The target is the anaphase-promoting complex subunit 4 WD40 domain-containing protein from Mesangiospermae.

Target sequence: MEAAASGRLVLNTEDGCLCWFDLRTKDVLLTIEATNKAISSVCFKAGNEDFVYVSAGNEILSFDVRMGSQSKPLETYNYNREEINQIAVSSKGFLAAADDSGDVKIVNTMQKCLYKRLREAHTSICSSVQFIPWRPWTAITGGLDSKLAVWDFSKGRTLFSIDYGSPEMQNRSSSASAGQCLNPAFIHSVAVSEEGGLYKVCAVARGDGAVDVVDLEYELAPAKSKGPSRAGGSAMSSKGTDLGNGSSNQSQQKRILLDYTMGGHTAAVSCVAFSAFGEKGKFLVSGGNDASVKLWDWSKGFSSETNSNSELVLDIDVKKKVNWLCTAPTDSDNLIVCDTSKVVKVYNFP

Starting binder: GRLRVNVEAEIKANSIEDLKEAIEEVKKLIKEKYKDLLDSDERRVILQVDPKELIVDDGIYTLKVDFLLYGPKKEGVSDDFSYISEKFKYSPLR

The predicted pose of the binder on its target:
Amino acid sequence: MEAAASGRLVLNTEDGCLCWFDLRTKDVLLTIEATNKAISSVCFKAGNEDFVYVSAGNEILSFDVRMGSQSKPLETYNYNREEINQIAVSSKGFLAAADDSGDVKIVNTMQKCLYKRLREAHTSICSSVQFIPWRPWTAITGGLDSKLAVWDFSKGRTLFSIDYGSPEMQNRSSSASAGQCLNPAFIHSVAVSEEGGLYKVCAVARGDGAVDVVDLEYELAPAKSKGPSRAGGSAMSSKGTDLGNGSSNQSQQKRILLDYTMGGHTAAVSCVAFSAFGEKGKFLVSGGNDASVKLWDWSKGFSSETNSNSELVLDIDVKKKVNWLCTAPTDSDNLIVCDTSKVVKVYNFP
Amino acid sequence: GRLRVNVEAEIKANSIEDLKEAIEEVKKLIKEKYKDLLDSDERRVILQVDPKELIVDDGIYTLKVDFLLYGPKKEGVSDDFSYISEKFKYSPLR
Repeated sequence: MEAAASGRLVLNTEDGCLCWFDLRTKDVLLTIEATNKAISSVCFKAGNEDFVYVSAGNEILSFDVRMGSQSKPLETYNYNREEINQIAVSSKGFLAAADDSGDVKIVNTMQKCLYKRLREAHTSICSSVQFIPWRPWTAITGGLDSKLAVWDFSKGRTLFSIDYGSPEMQNRSSSASAGQCLNPAFIHSVAVSEEGGLYKVCAVARGDGAVDVVDLEYELAPAKSKGPSRAGGSAMSSKGTDLGNGSSNQSQQKRILLDYTMGGHTAAVSCVAFSAFGEKGKFLVSGGNDASVKLWDWSKGFSSETNSNSELVLDIDVKKKVNWLCTAPTDSDNLIVCDTSKVVKVYNFP
Repeated sequence: GRLRVNVEAEIKANSIEDLKEAIEEVKKLIKEKYKDLLDSDERRVILQVDPKELIVDDGIYTLKVDFLLYGPKKEGVSDDFSYISEKFKYSPLR
């Protein structure tokens, strides 16, 4: 499922259909039978809302809505050997696909060939892949091995990683409330903040009920510009410096953990998204297997110019496990939720 | 392909410690029941535990919880197997 700036929504189904939906009119604009397999992920071509990529099984297919109800794909990519969980497109025309083998395959869609394989990115299912908008050669991956990795995909090498399953990381994520966690910190979803937004961060939806917000630019900075480094992985949590209102902070590093102690999820977090409405990226939305959708003012804890902590702003009981959500830049109908009820739920946030 | 097994469970126990132990036993039972349908590399087989409700009444802990077992299918398993749903009650009480 993906939302466009025009207020169009593309929905994928378990029976292989694509449905274009107009968020403003609530009308179905077009439905095609794209494949006979369940569609796992959909994304628009960069800068073109009429062209979509879809993943179904181990294949990536492309469609152009201007061709009408045609069911034949324009392009087919078969580089993945196992079921694809998520695809993403960069502004430079790269298409990444994360699959059950733990690999990520990156396609050059301009030349229609395999560009790079991020081999053995994860030792279990790779669940999520994203490009970093302000770093055209950088991708981020998350796996059910509880590892987050950031890559220079032009060279096929890791720039940094976080192992949420390491003993040191488990101690830091464990509080009295979080000690009721029944799962490893499986990474189910990763969201990256938009280019031109307030912050350059990613959000990590975890199977233990936490959402972790990572300062990507701090972690990617040269080592001599960083503060002290601690953790079981290559990435570090930072100590915050709170100078109060009106002061600037330099070299401050922050990791923000949104967990049960802050009113967070009590079961696995399945999805996260940054707000596209209002001031872009100011809020974070998470959906979980506790049948809740939560809106976070996460950035308060990130800025040392305020004496505030990140906080839960809104908690919606949707009654069913949340499978997916997205935000739209519209004034209304700007939060879209898919849960196990097979009904698309649409909410308004100012 | 991939297999998903959803188990809606109700677990009763006399303490939180017994409840945690019961959860681990149910995980073992689910893995054993479906092991012949899933990839033999256990690192690629995921078992997720989603608690829904805990009721404590007269010293008895009753947990409503979902277990989701999923991963790649074992070689040779029919493409017809993609989703299984069942309900399960477990009580180690004496």

All structures here are computer models, and all binding effects are predicted from them rather than measured.

Do R2->A and N6->T push the binder's affinity up or down?

Prediction: Down. In the binder's first strand, R2 forms a salt bridge with target D100 and a hydrogen bond with target N85. Alanine can make neither, which probably outweighs a new bond from binder Y70 to D100. N6 only grazes target K321, and T6 has no lasting contact. The starting binder remains the parent sequence, the best so far and the basis for the next mutant.

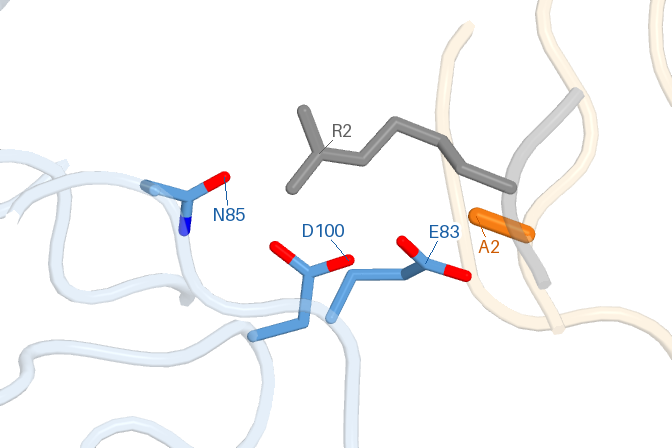
R2->A near target E83, N85 and D100, with the old side chain gray, the new one orange and target residues blue. Dashes in these pictures mark polar contacts in a single prediction; some don't hold up in repeat predictions, and the text doesn't count them.

Do I23->Y and P72->H compromise binding?

Prediction: Yes, severely. Binder position 23, in the first helix, rests against target L182 with either side chain. In the third strand, H72 keeps proline's contact with target D100 and adds hydrogen bonds to D100 and E82. These contacts do not explain the decline, and both edits are dropped.

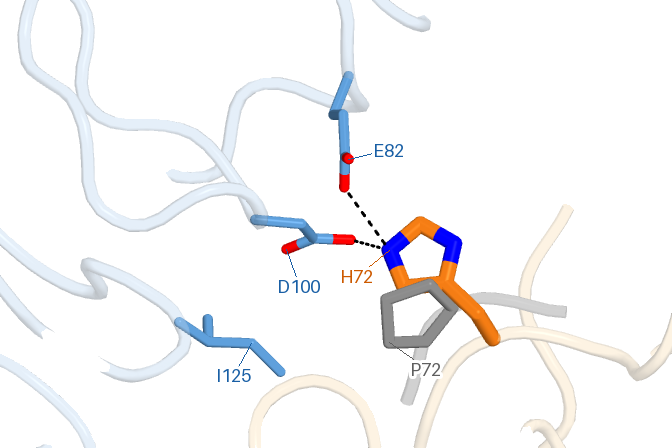
P72->H near target E82, D100 and I125.

Do R43->Y and I46->F favour binding or disfavour it?

Prediction: They strongly disfavour it. In the parent sequence, loop residue R43 makes a backbone hydrogen bond to target S124, and I46, in the second strand, nestles against target L144 and F186. The mutant cannot be placed reliably, so its contacts are unknown. Either aromatic ring might fit poorly, and neither is kept.

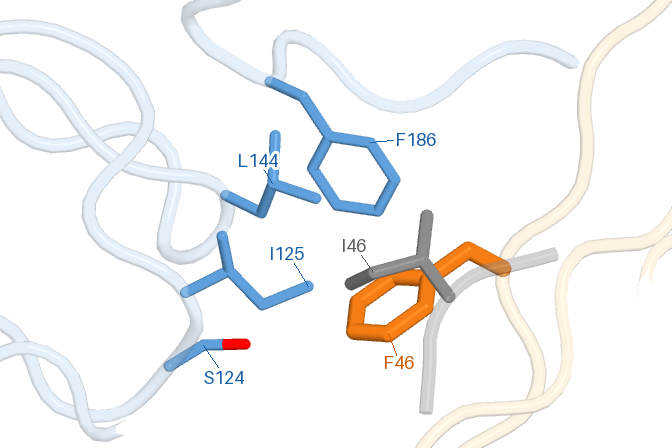
I46->F near target S124, I125, L144 and F186.

Would you expect R2->K and I16->E to help the binder engage the target?

Prediction: Yes, they should help. K2 retains the links to target N85 and D100, lies against D100, and adds a salt bridge and a backbone hydrogen bond to target E83. One positive charge now serves two acidic residues. This is the likelier source of the gain, since helix position 16 has no persistent target contact either way. Both edits enter the parent sequence.

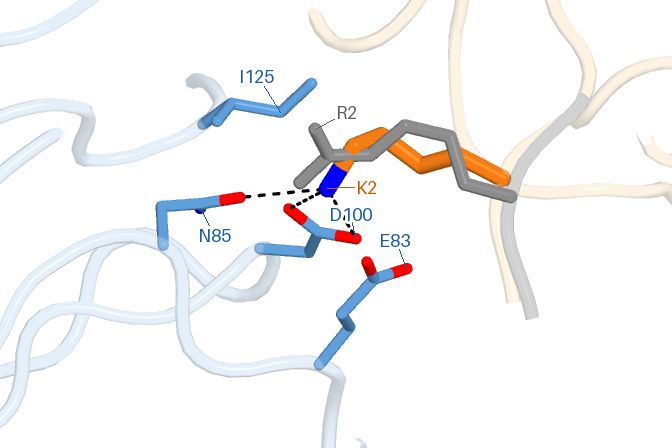
R2->K near target E83, N85, D100 and I125.

Is the binder worse after K2->R and D50->L than the parent sequence is?

Prediction: Yes, it binds far worse. Arginine gives up the bonds to target E83. In the second strand, D50 forms a salt bridge with target K321 and hydrogen bonds to N289 and the A268 backbone, whereas leucine merely leans on N289. A hydrocarbon side chain seems ill suited to this polar patch, though both edits may contribute. Neither is kept.

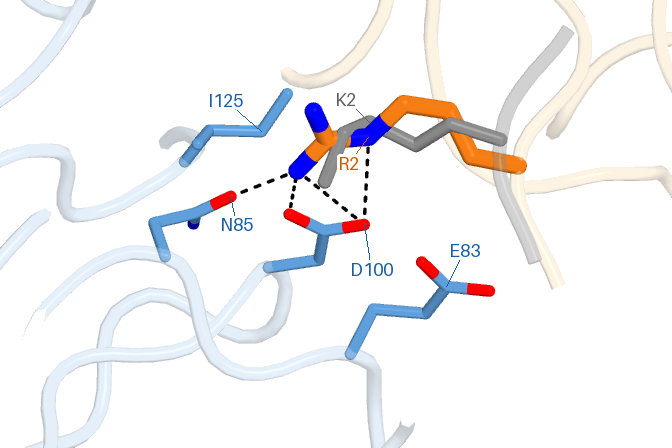
K2->R near target E83, N85, D100 and I125.

Is the mutant with K20->L and Q48->E likely to gain or lose affinity?

Prediction: Likely to gain. Helix residue K20 has no stable target contact, while leucine brushes the hydrophobic target L182. In the second strand, E48 preserves glutamine's hydrogen bond to target H188 and its contact with A268, and its charge may suit the histidine better. Nearby, binder D50 settles against target K321 but loses its bond to the A268 backbone. The pair joins the parent sequence, with the credit undivided.

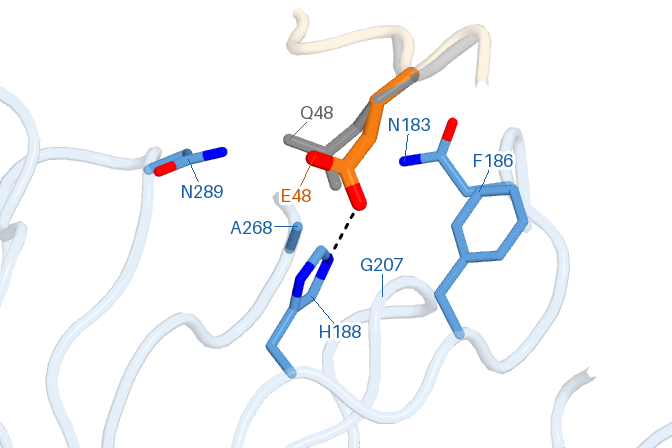
Q48->E near target F186, H188, A268 and N289.

In your opinion, do R43->F and Y70->F send affinity up or down?

Prediction: Sharply down. In the parent sequence, R43 bonds to target S124 through its backbone, and Y70, in the third strand, lies against target L144. The edits remove a charge and a hydroxyl, but the mutant's placement is too uncertain to show which matters. Both are discarded.

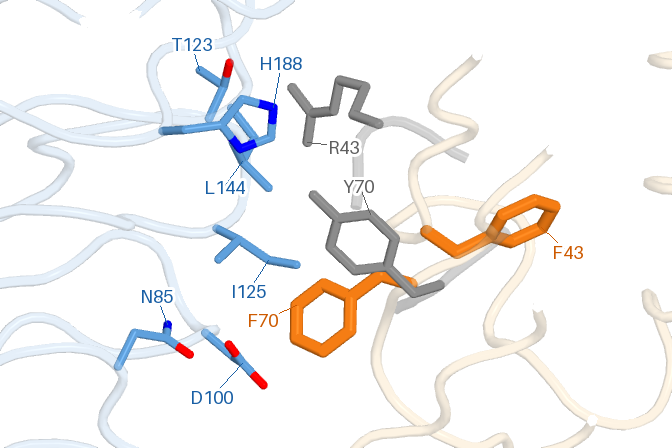
Y70->F and R43->F, with the mutant overlaid on the parent sequence's pose, near target D100, T123, I125 and L144.

Can you tell whether I23->V and P92->K compromise binding?

Prediction: No, binding is about the same. I23 now only skims target L182, and the smaller valine sits against it, apparently an adequate hydrophobic substitute. Binder loop position 92 has no regular target contact as proline or lysine. The parent sequence stays as it is.

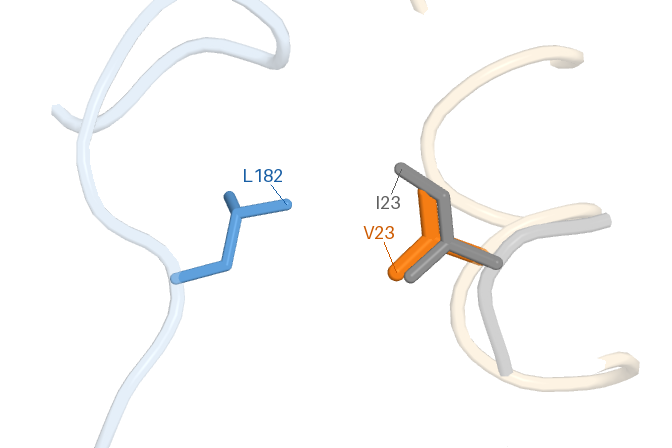
I23->V beside target L182.

Is binding favoured or disfavoured by K2->Y and R43->H?

Prediction: Heavily disfavoured. Y2 touches target D100 and I125 and bonds to the D100 backbone, but it forfeits both of lysine's salt bridges and the bond to N85. H43 loses the backbone bond to target S124 and just reaches T123. Binder R44 also loses its salt bridge to target E82. Although binder R4 picks up D100, weaker charge pairing plausibly contributes, and the edits are dropped.

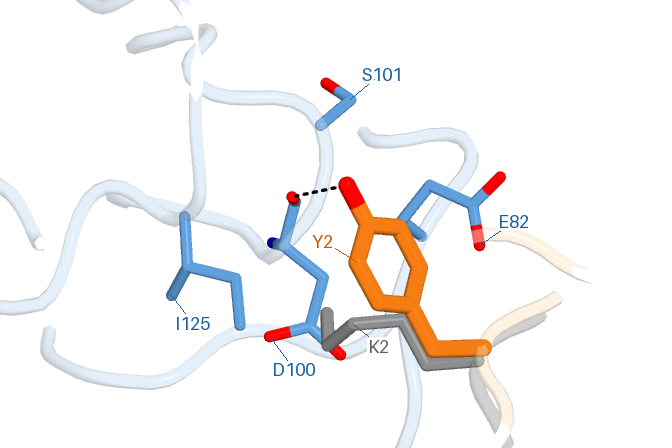
K2->Y, with the old binder overlaid on the new pose, near target E82, D100, S101 and I125.

Should V49->L and Y70->S help the binder engage the target?

Prediction: No, they should hinder it greatly. In the second strand, L49 matches valine's contact with target L182 and its backbone hydrogen bond to N183. Serine lacks the ring that covers target L144 and finds no lasting partner, while binder K2 loses its bonds to target E83. The missing ring is the more obvious suspect. Neither edit carries forward.

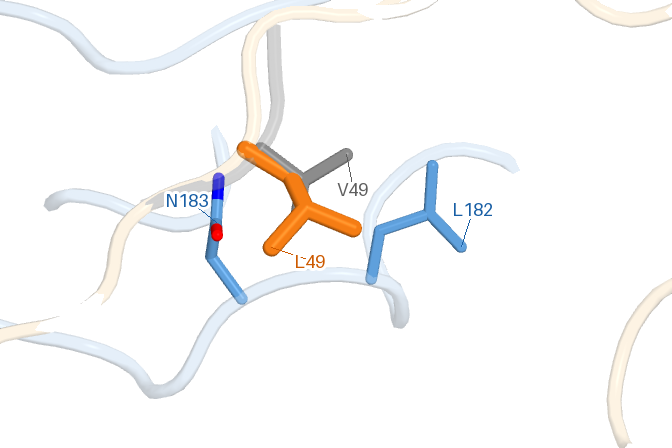
V49->L beside target L182 and N183.

Does the binder fare worse than the parent sequence after L20->E and E48->Q?

Prediction: Yes, it binds worse. E20 loses leucine's light touch on target L182. Q48 still contacts target H188 and A268, while binder D50 regains its bond to the A268 backbone and fits less closely against K321. This supports keeping L20 and E48, again without separating their effects.

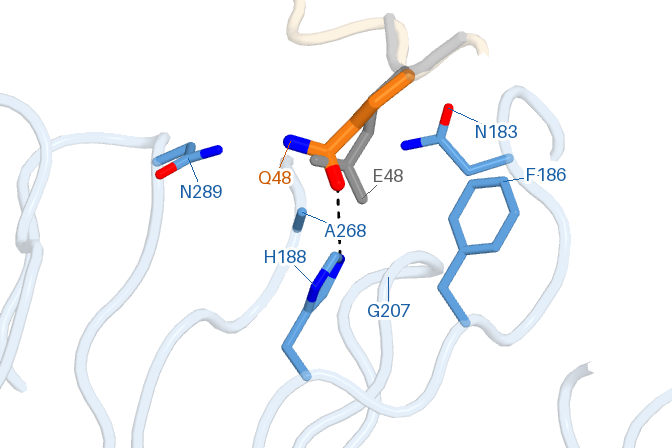
E48->Q near target F186, H188, A268 and N289.

How would you assess K27->R with R44->E, as a gain or a loss of affinity?

Prediction: Likely a large loss. In the helix, R27 turns lysine's faint contact with target L182 into a hydrogen bond to its backbone. In the loop, however, R44 pairs with target E82 and bonds to the D100 backbone, while E44 only grazes S124. Binder K2 and R43 also lose their backbone bonds. Repulsion from the acidic patch is a reasonable inference, and both edits are discarded.

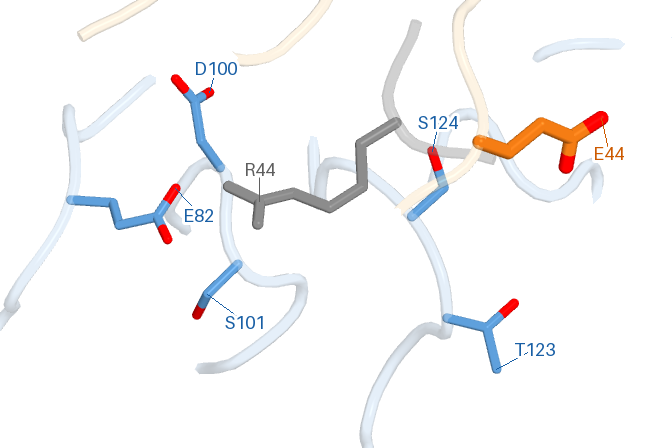
R44->E near target E82, D100 and S124.

Which way do Y70->H and G71->A move affinity, up or down?

Prediction: Down. Smaller and more polar than tyrosine, H70 makes only glancing contact with target L144 and I125. Its strand neighbour A71 loses glycine's slight contact with I125, and binder K2 loses its salt bridge to target E83. Poorer hydrophobic coverage may contribute, and neither edit is kept.

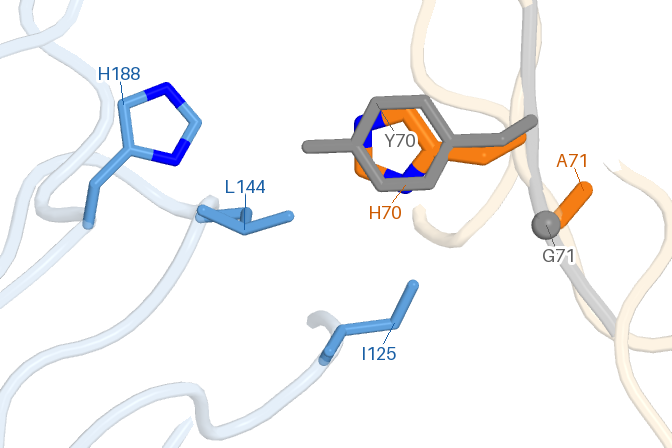
Y70->H and G71->A near target I125, L144 and H188.

The best design overall carries R2->K, I16->E, K20->L and Q48->E. It has a confidently modelled interface and is predicted to bind better than the starting binder.

Final binder: GKLRVNVEAEIKANSEEDLLEAIEEVKKLIKEKYKDLLDSDERRVILEVDPKELIVDDGIYTLKVDFLLYGPKKEGVSDDFSYISEKFKYSPLR

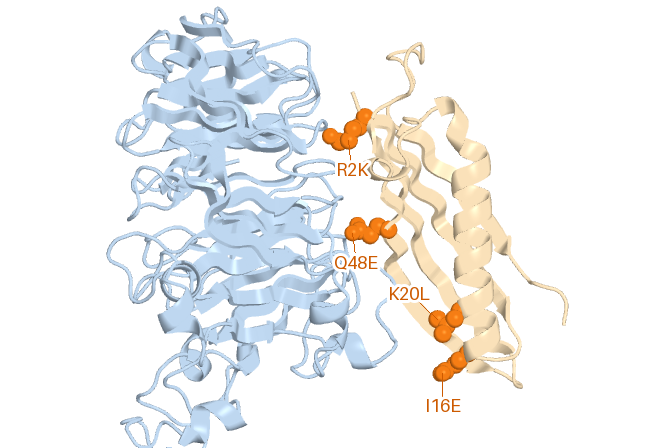
The whole final complex, with the target pale blue, the binder pale orange and side chains that differ from the start as orange spheres.

Because the edits come in pairs, lessons about single positions are inferences. The predictions favour positive binder residues, K2 and R44, facing the target's acidic E82, E83 and D100. They favour acidic residues along the strands, with E48 at target H188, D50 at N289 and K321, and D66 also at K321. Hydrophobic contact comes from binder I46 and Y70 at target L144, I46 at F186, and V49, P51 and more lightly L20 at L182. Binder R43 and V49 add backbone bonds to target S124 and N183.

The predictions argue against removing the positive charge at binder position 2, reversing it at 44, or placing leucine at 50. Every mutant with a ring in place of R43, or without Y70, also fares worse. Extra hydrogen bonds, like those of H72 and R27, do not guarantee better predicted binding.